# Fitting a minibinder to a kinesin light chain

How does a small helical protein grip a surface that is oily in one place and charged in the next? This site on a kinesin light chain from Rotaria sp. Silwood2 mixes aliphatic and aromatic side chains with acidic and basic ones. Burying nonpolar surface is generally favourable, while pulling a charge out of water is costly unless it finds a partner.

The target sequence, possibly one domain of the full protein: MHPNLGDTFNNIGEIYLSNGHSYEARINLEKALEIRLKSLPTDHPTLSASYSNLGCAYDRMGNSGKAIEYHKKSLDISLKSMPKNHPDLATTYNNMAECYSELDDLALALFYHKKTLKIRLKSLSNDHPDIINSYSNIGSLYTDEQKYKLALKYLKKAISKSSSATITKNYWIVYVLI

The starting binder, 78 residues long: MSKREREKQKRKAELYARLAKSLLEKDKRGIFSPELRKAMRNFIAEMEKSGFEKEVTARQRDFIDGAVMMFGRDKEKQ

Predicted starting complex, target first:
């Protein structure tokens, strides 16, 4: 079986993305998407992965608006094909939350980070690193909004299961500011 | 420098100045040396004099973060 040309461009794009070469990643990922759209049904899970990769590439290029558009396309496919509490949906919501944070839309960033946490709490063990990261992300958003009592609430949950120096520092920063 | 970047810089200066003030106020046990306390006061004065328009340097951030961690370690001993 020969590799699909779309898969080749996608793999090149993912390598560029992991190496921080966002412009080169975007070029290869757009080519992959173009080829895949010609050969796959519009609801195919492979297209959801293509849209997600492009969302990440555009976000790293500083175009969070276009990144959100692609993450929404990825989400539309995923919601039709997997349970609403599937951990892959949490990954998409987390990426959207980070995009909204870059746009200083802290209300939507918080909304999607809380959606992420809700899924992770239902699908992962309580001490899973992703749950800890979700608590930390929400705590950081509340710190940025200067809502220090709320920030401390979420940072407390993060440090109860983590020895991260960064999370510990953020907890004490907020404690001191209260 | 964009307007968004300038606003972020100012918010960080305000945050770190407030941190330094709170550390000085909350240090009832006297864990900070006189030299460290003076450095924090000088930093606060510098930020306030500039209207928080000066960028907080990496060295200044590390200094105040270190003081926060000293405070936290002392609290954990209680």
């Amino acid at each position: 079986m020969h590799p699909n040309l779309g898969d080749t461009f996608n793999n090149i794009g993912e390598i560029y993305l992991s190496n921080g070469h966002s412009y080169e990643a975007r070029i290869n990922l757009e080519k992959a998407l173009e080829i895949r759209l010609k050969s796959l049904p519009t609801d195919h899970p492979t297209l959801s992965a293509s849209y997600s990769n492009l969302g990440c590439a555009y976000d790293r290029m500083g175009n969070s608006g276009k990144a959100i558009e692609y993450h929404k396309k990825s989400l539309d496919i995923s919601l039709k094909s997997m349970p609403k509490n599937h951990p892959d949906l949490a990954t998409t919501y987390n990426n959207m939350a980070e995009c909204y944070s870059e746009l200083d839309d802290l209300a939507l960033a918080l909304f999607y980070h809380k959606k992420t946490l809700k899924i992770r709490l239902k699908s992962l063990s309580n001490d899973h690193p992703d749950i800890i990261n979700s608590y930390s992300n929400i705590g950081s958003l509340y710190t940025d909004e200067q809502k220090y009592k709320l920030a401390l609430k979420y940072l407390k949950k993060a440090i109860s299961k983590s020895s991260s120096a960064t999370i510990t520092k953020n907890y004490w920063i907020v404690y001191v500011l209260i | 420098m964009s307007k968004r970047e300038r606003e972020k810089q100012k918010r960080k200066a305000e945050l770190y100045a407030r941190l330094a003030k709170s550390l000085l106020e909350k240090d009832k046990r006297g864990i900070f040396s006189p030299e460290l306390r003076k450095a924090m006061r000088n930093f606060i004065a510098e930020m306030e004099k500039s209207g928080f328009e000066k960028e907080v340097t990496a060295r200044q951030r590390d200094f105040i973060d270190g003081a926060v961690m000293m405070f936290g370690r002392d609290k954990e001993k209680q």

Every structure and binding effect here comes from computation, so treat each as a plausible estimate that has not been measured.

At the start, the binder's first helix lays L15, R18, L19, S22, L23 and K26 around the target's I173, V176 and L177. Its third helix covers the target's K169, W172 and Y175. Each round makes substitutions in the current lead, the best design so far. Substitutions are always in the binder, and residues numbered above 100 belong to the target.

## Round 1: L19F, D65E, K75A

Keep or toss L19F with D65E and K75A?

Prediction: Toss; modelled binding is far worse.

In the lead, L19 nestles against the target's I173, V176 and L177, D65 forms a salt bridge with K169, and K75 lies against W172 and Y175. The variant cannot be placed reliably on the target, so there are no new contacts to show which change does the damage.

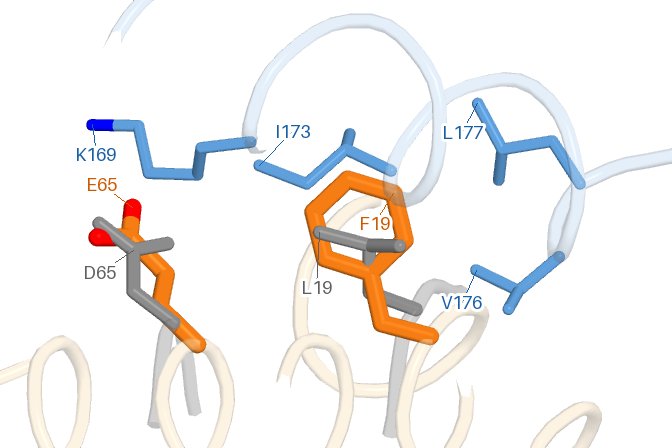
L19F and D65E, with old side chains in gray, new ones in orange, and target residues K169, I173, V176 and L177 in blue. In every panel, a dashed line is a polar contact in that particular model; the text goes by what most predictions agree on, which may be fewer bonds.

## Round 2: R18H, L19F, E76D

Should we expect R18H, L19F and E76D to weaken binding?

Prediction: Yes, much weaker binding is expected, and the lead stays.

R18 normally touches the target's Y148 and L177 and hydrogen-bonds to the L177 backbone, while E76 meets W172. Again no dependable bound structure emerges. L19F is common to both failures, which makes it a suspect, although neither round isolates it.

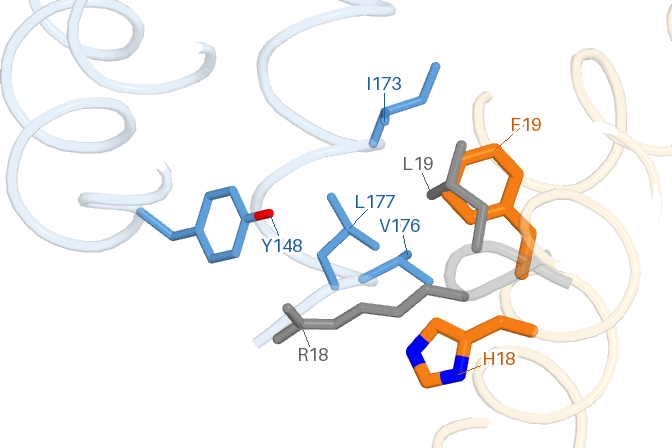
L19F and R18H beside target residues Y148, I173, V176 and L177.

## Round 3: E46L

Does E46L sacrifice binding strength?

Prediction: No, computed strength is about the same.

Position 46 sits on the binder's second helix, where neither glutamate nor leucine makes lasting contact with the target. A hydrophobic side chain presumably adds little without a partner to bury it against. A tie leaves the lead unchanged.

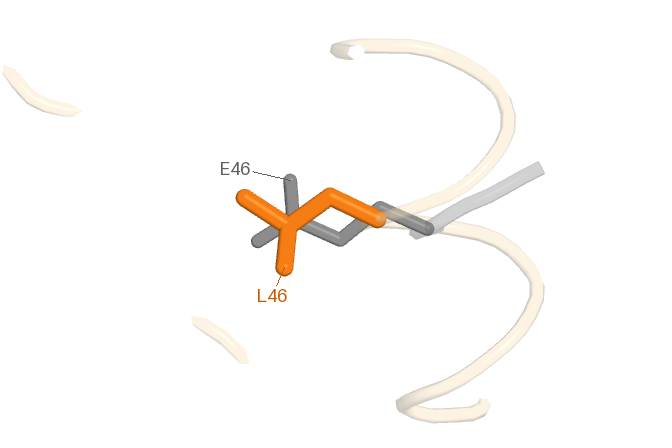
E46L, with no target residue near enough to be drawn.

## Round 4: R4L, K8N, L19G

How do R4L, K8N and L19G affect binding?

Prediction: Very unfavourably; modelled binding suffers badly, and the set is dropped.

All three lie on the first helix. In the lead, R4 only grazes the target's E102 and D104, and K8 has no stable partner. Glycine at 19 removes the side chain that fits against I173, V176 and L177. That seems the likeliest cause, but the variant has no trustworthy bound arrangement to inspect.

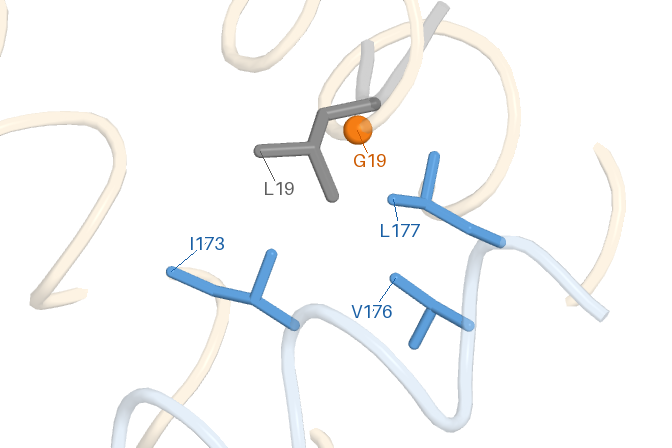
L19G beside target residues I173, V176 and L177.

## Round 5: R4E, M69F, E76A

Are R4E, M69F and E76A worth keeping?

Prediction: No, toss them; predicted binding falls sharply.

Position 4 loses its faint contact with the target's E102 and D104, plausibly because glutamate is repelled by those acids. F69 fails to maintain methionine's contact with K169, and A76 hardly reaches W172. Any of these losses could contribute.

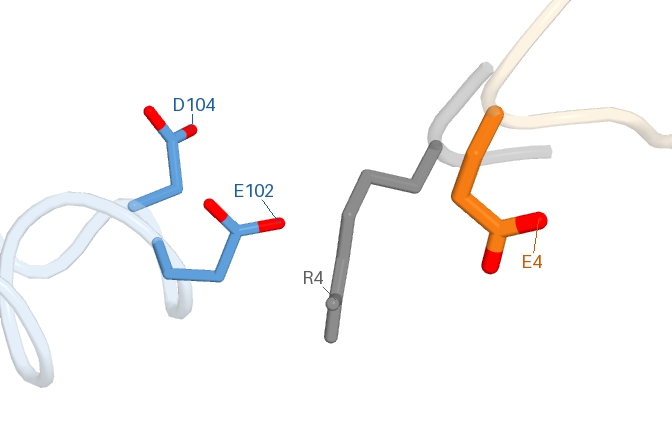
R4E near target residues E102 and D104.

## Round 6: E25K, A45D, K75E

Would a variant with E25K, A45D and K75E bind less well than the current lead?

Prediction: No, comparable binding is expected, so the lead stands.

Positions 25 and 45 have no persistent target contact before or after. On the third helix, E75 still rests against the target's W172 but gives up lysine's contact with Y175. A positive charge at 75 therefore appears unnecessary.

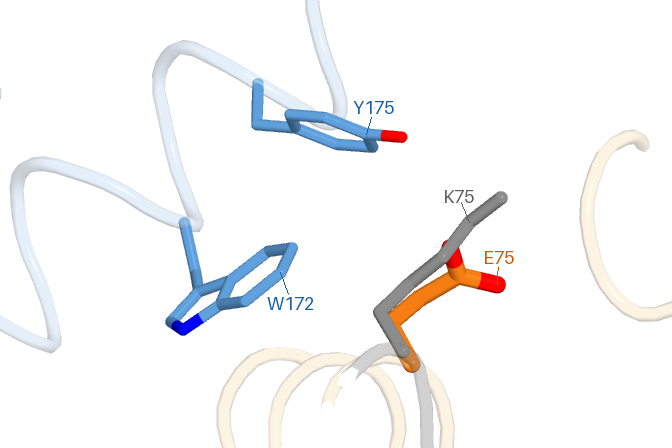
K75E beside target residues W172 and Y175.

## Round 7: R4F

Does R4F cost any binding strength?

Prediction: No, modelled strength is preserved.

Where arginine skims the target's E102 and D104, phenylalanine settles against D104. Elsewhere, the binder's R18 gains a hydrogen bond to Y148. These additions bring no clear benefit, perhaps because an aromatic ring offers little to a carboxylate, and R4 stays.

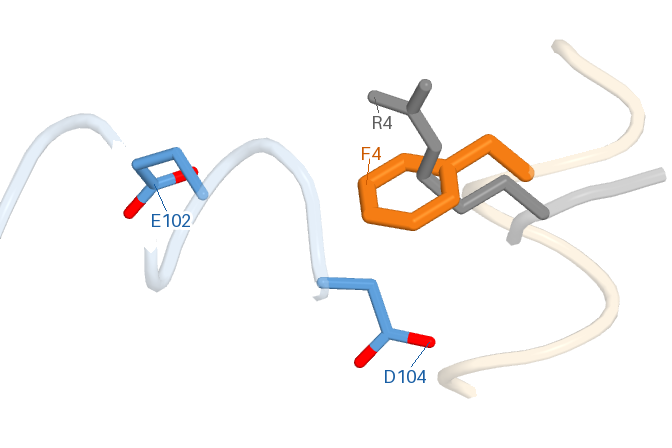
R4F near target residues E102 and D104.

## Round 8: L23I

What does L23I do to binding?

Prediction: The effect is unfavourable; computed binding weakens, and leucine stays.

Both isomers contact the target's V176 from the first helix, so the contacts alone do not explain the loss. Isoleucine branches closer to the backbone and favours helices less than leucine does, which might disturb the local fit.

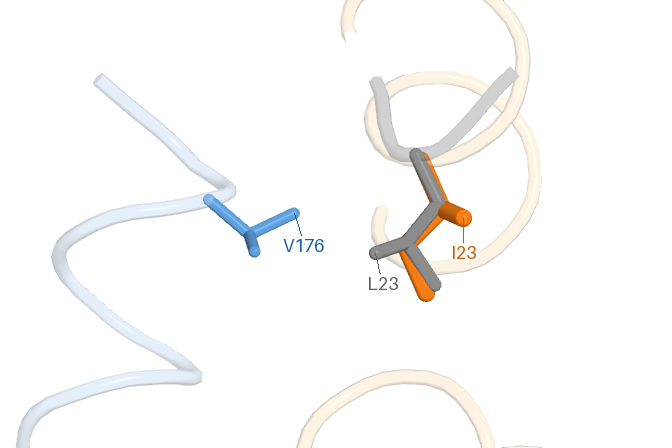
L23I beside target residue V176.

## Round 9: R4K, L19Y, K26I

R4K, L19Y and K26I: keep or toss?

Prediction: Toss; binding is predicted to be far poorer.

R4K conserves a peripheral charge, while K26I replaces a side chain that leans on the target's V176. L19Y puts a large ring with a polar tip where leucine meets I173, V176 and L177. No convincing complex results, as with every change involving L19 so far.

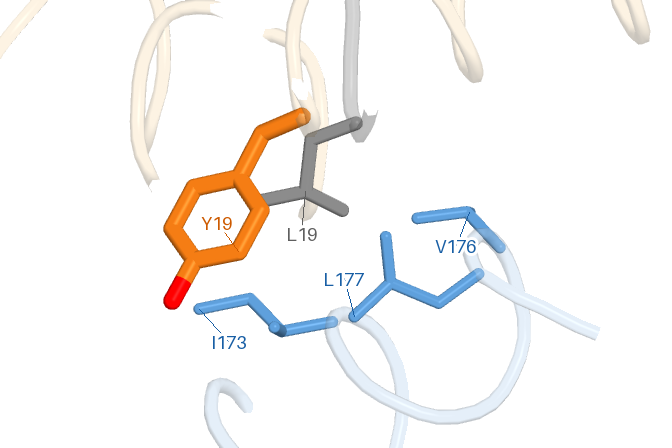
L19Y beside target residues I173, V176 and L177.

## Round 10: R18G

Should R18G be expected to loosen binding?

Prediction: No, expected binding is similar, and the lead is retained.

Arginine lies against the target's Y148 and L177 and donates a hydrogen bond to the L177 backbone. Glycine keeps only a glancing touch on L177. Evidently a residue can look well connected yet contribute little, possibly because ordering and dehydrating a long, charged side chain offsets what its contacts earn.

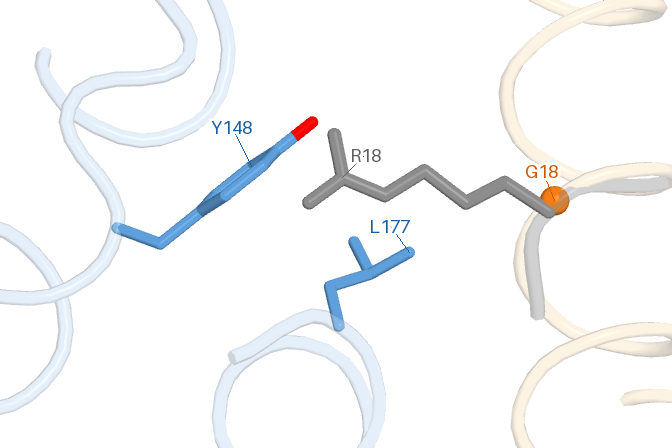
R18G beside target residues Y148 and L177.

## Round 11: E76M

Does E76M give up binding strength?

Prediction: No, predicted strength holds steady.

Near the end of the third helix, glutamate rests on the target's W172, whereas methionine only brushes it. Methionine often pairs well with aromatic rings, but this position seems too peripheral to matter much. The lead keeps E76.

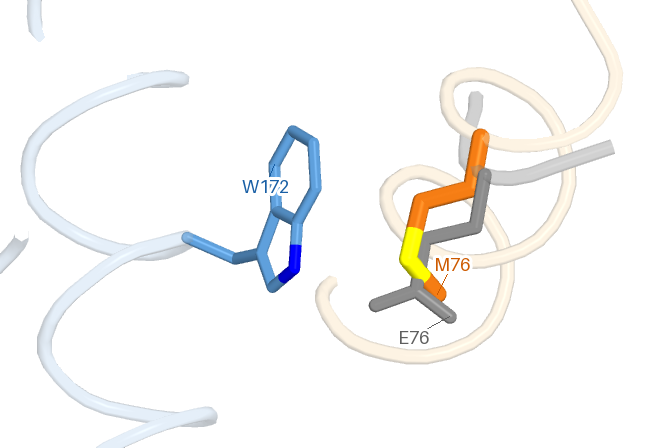
E76M near target residue W172.

## Round 12: K26I, D65W, F71M

How does binding respond to K26I, D65W and F71M?

Prediction: Very poorly; computed binding drops steeply, and the set is discarded.

In the lead, K26 touches the target's V176, F71 covers Y175 and V176, and D65 pairs with K169. Tryptophan cannot form that salt bridge and needs much more room. This is a plausible cause, though the variant has no reliable placement and the other substitutions may share the blame.

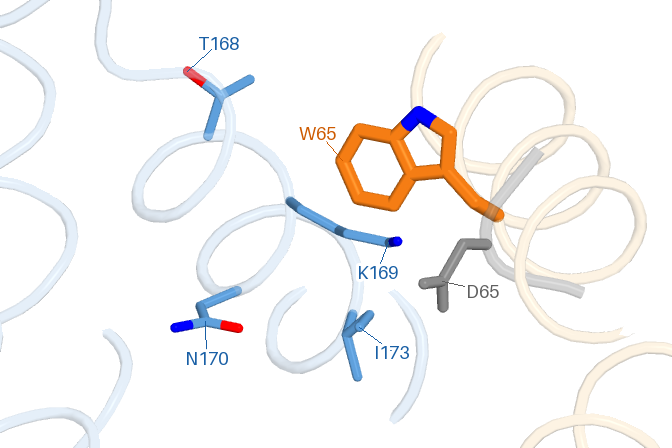
D65W among target residues T168, K169, N170 and I173.

## Round 13: K26H, D65E, F71H

For binding, should K26H, D65E and F71H be kept or tossed?

Prediction: Either; modelled binding is essentially unaffected, so the lead stays.

H26 lets go of the target's V176, and H71 retains V176 but loses Y175. E65 preserves the salt bridge to K169. Farther away, the binder's R4 now meets L103, while K8 touches D104 and hydrogen-bonds to the E102 backbone.

These are the same positions as in round 12. The contrast fits a need for an acid at 65, without proving it.

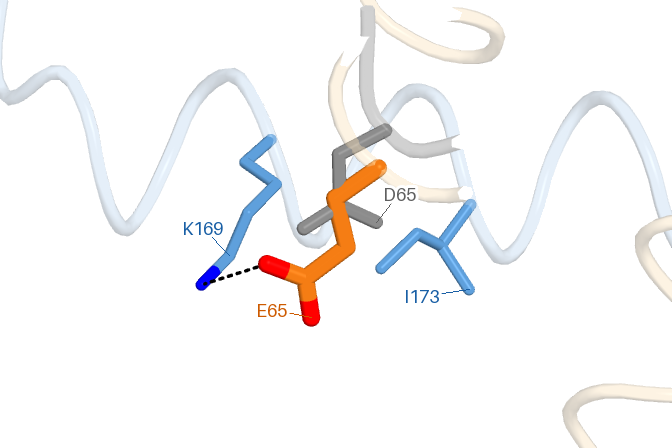
D65E beside target residues K169 and I173.

## Round 14: R11M

Would we anticipate weaker binding from R11M?

Prediction: No, binding is expected to be much the same.

On the first helix, R11 only just reaches the target's D104, and methionine finds no regular partner. The binder's R18 also slips off Y148. Neither contact seems important in this design, and the substitution is not carried forward.

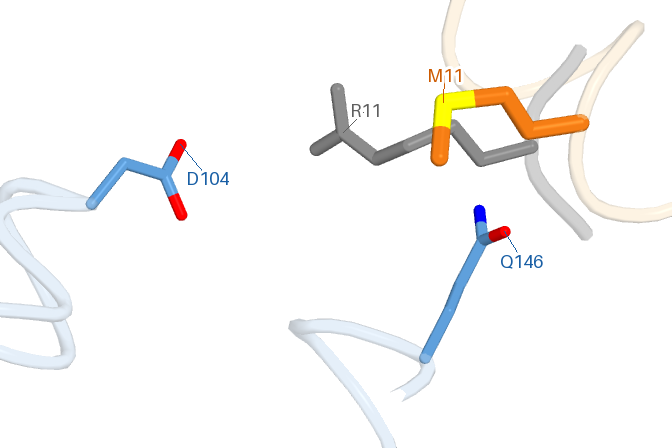
R11M near target residues D104 and Q146.

## Round 15: L19F

Does L19F alone sacrifice binding strength?

Prediction: Yes, a great deal of predicted strength is lost, and L19 stays.

Replacing the leucine that sits against the target's I173, V176 and L177 is enough to leave no credible bound structure. This could account for rounds 1 and 2. Since the variants with glycine and tyrosine also fail, the patch seems to need leucine's size and shape as well as its hydrophobicity.

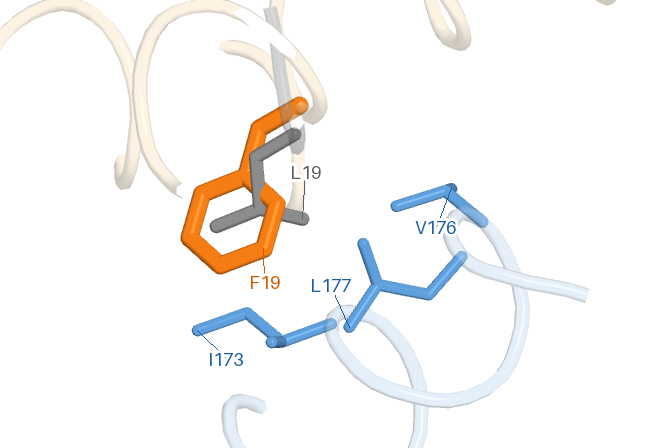
L19F beside target residues I173, V176 and L177.

## Round 16: S22R, G72A, K75V

What is the effect of S22R, G72A and K75V?

Prediction: Favourable; modelled binding improves, and this variant becomes the current lead.

R22 keeps serine's contact with the target's V176 and adds a hydrogen bond to the I178 backbone. A72 sets a methyl group against W172, which glycine scarcely reaches, and may also steady the third helix. V75 holds on to W172 but loses Y175. No single substitution can take the credit.

The binder's R4 also picks up L103, and K8 engages D104 and the E102 backbone. Those contacts appear without a net gain in round 13, so they may not explain this one.

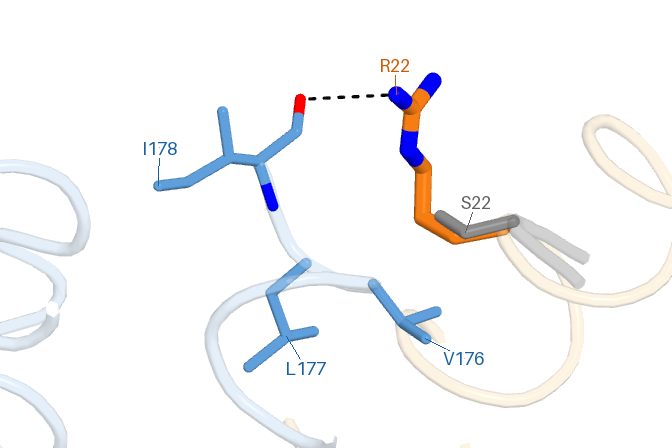
S22R beside target residues V176, L177 and I178.

## Round 17: E7R

Keep or toss E7R?

Prediction: Keep; computed binding improves, and E7R joins the current lead.

E7, early in the first helix, holds a negative charge close to the target's D104. Arginine instead lies against D104 and forms a salt bridge, while the binder's R11 gains contact with D144. The benefit probably comes from turning a repulsion into an attraction.

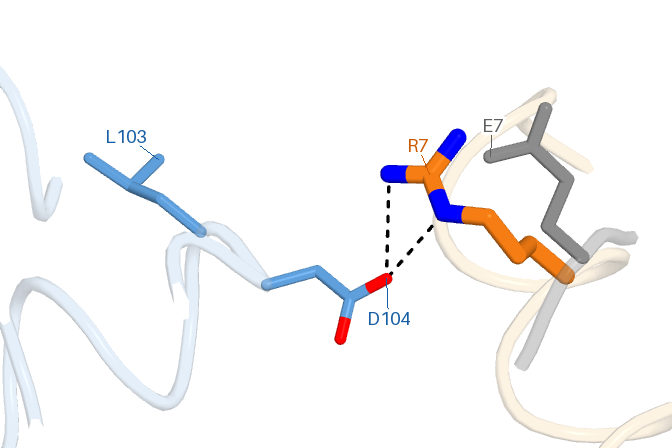
E7R beside target residues L103 and D104.

## Round 18: Y16R, R18M, V68T

Would Y16R, R18M and V68T be expected to bind less well than the current lead?

Prediction: No, comparable binding is expected, and the lead is unchanged.

Y16 grazes the target's I173, whereas R16 brings a positive charge near K169. M18 keeps contact with L177 but loses Y148 and the backbone hydrogen bond. T68, shaped much like valine, still meets W172 and I173.

Nearby, the binder's R22 shifts its hydrogen bond from the I178 backbone to that of L177, K26 trades packing against V176 for a hydrogen bond to its backbone, and L19 loses touch with L177. The gains and losses may roughly cancel.

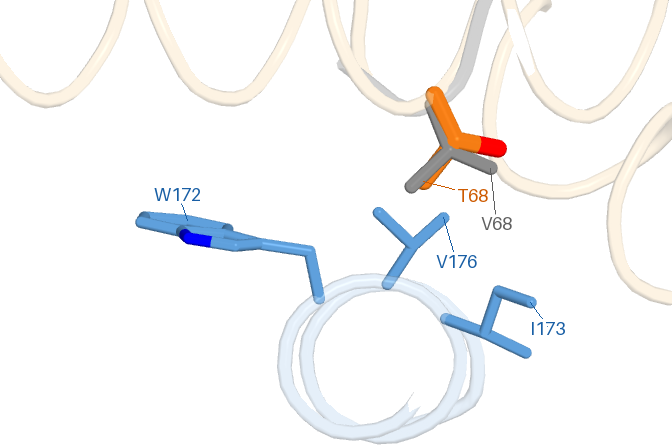
V68T beside target residues W172, I173 and V176.

## The best design

The overall best is the round 17 design, carrying E7R, S22R, G72A and K75V. It is predicted to bind far better than the start, with a confidently modelled interface.

Its sequence: MSKRERRKQKRKAELYARLAKRLLEKDKRGIFSPELRKAMRNFIAEMEKSGFEKEVTARQRDFIDGAVMMFARDVEKQ

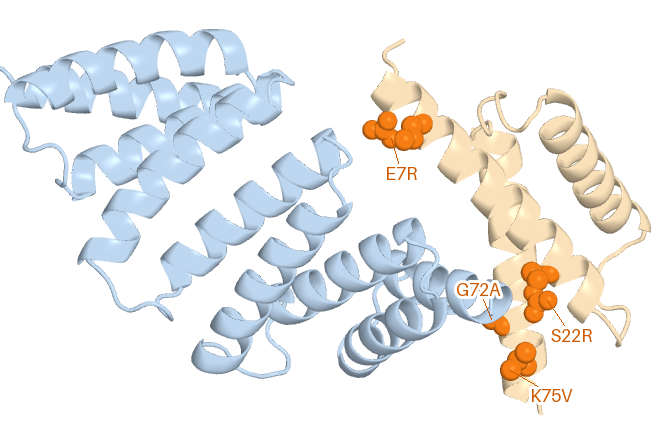
The whole final complex, with the target in pale blue, the binder in pale orange, and side chains that differ from the start as orange spheres.

## What this target wants

The predictions favour a closely fitted aliphatic centre. Binder L19 sits against the target's I173, V176 and L177, flanked by L15 and L23, and leucine does better than isoleucine at 23.

Around that centre, they favour complementary charges. Arginine at binder position 7, facing the target's D104, is the one individually demonstrated gain, and R4, K8 and R11 gather around the same acidic region. An acid at 65, either aspartate or glutamate, maintains the salt bridge to the target's K169.

They also favour, as a set, binder R22 reaching the target's I178 backbone and the compact, nonpolar A72 and V75 against W172. Binder positions 18, 46 and 76 tolerate the single substitutions tried.

The changes to avoid are an aromatic ring or glycine at 19 and an acid at 7. Glutamate at 4, tryptophan at 65, phenylalanine at 69 and isoleucine at 26 also deserve caution, although their poor predictions, like those for glycine and tyrosine at 19, come only from combined substitutions.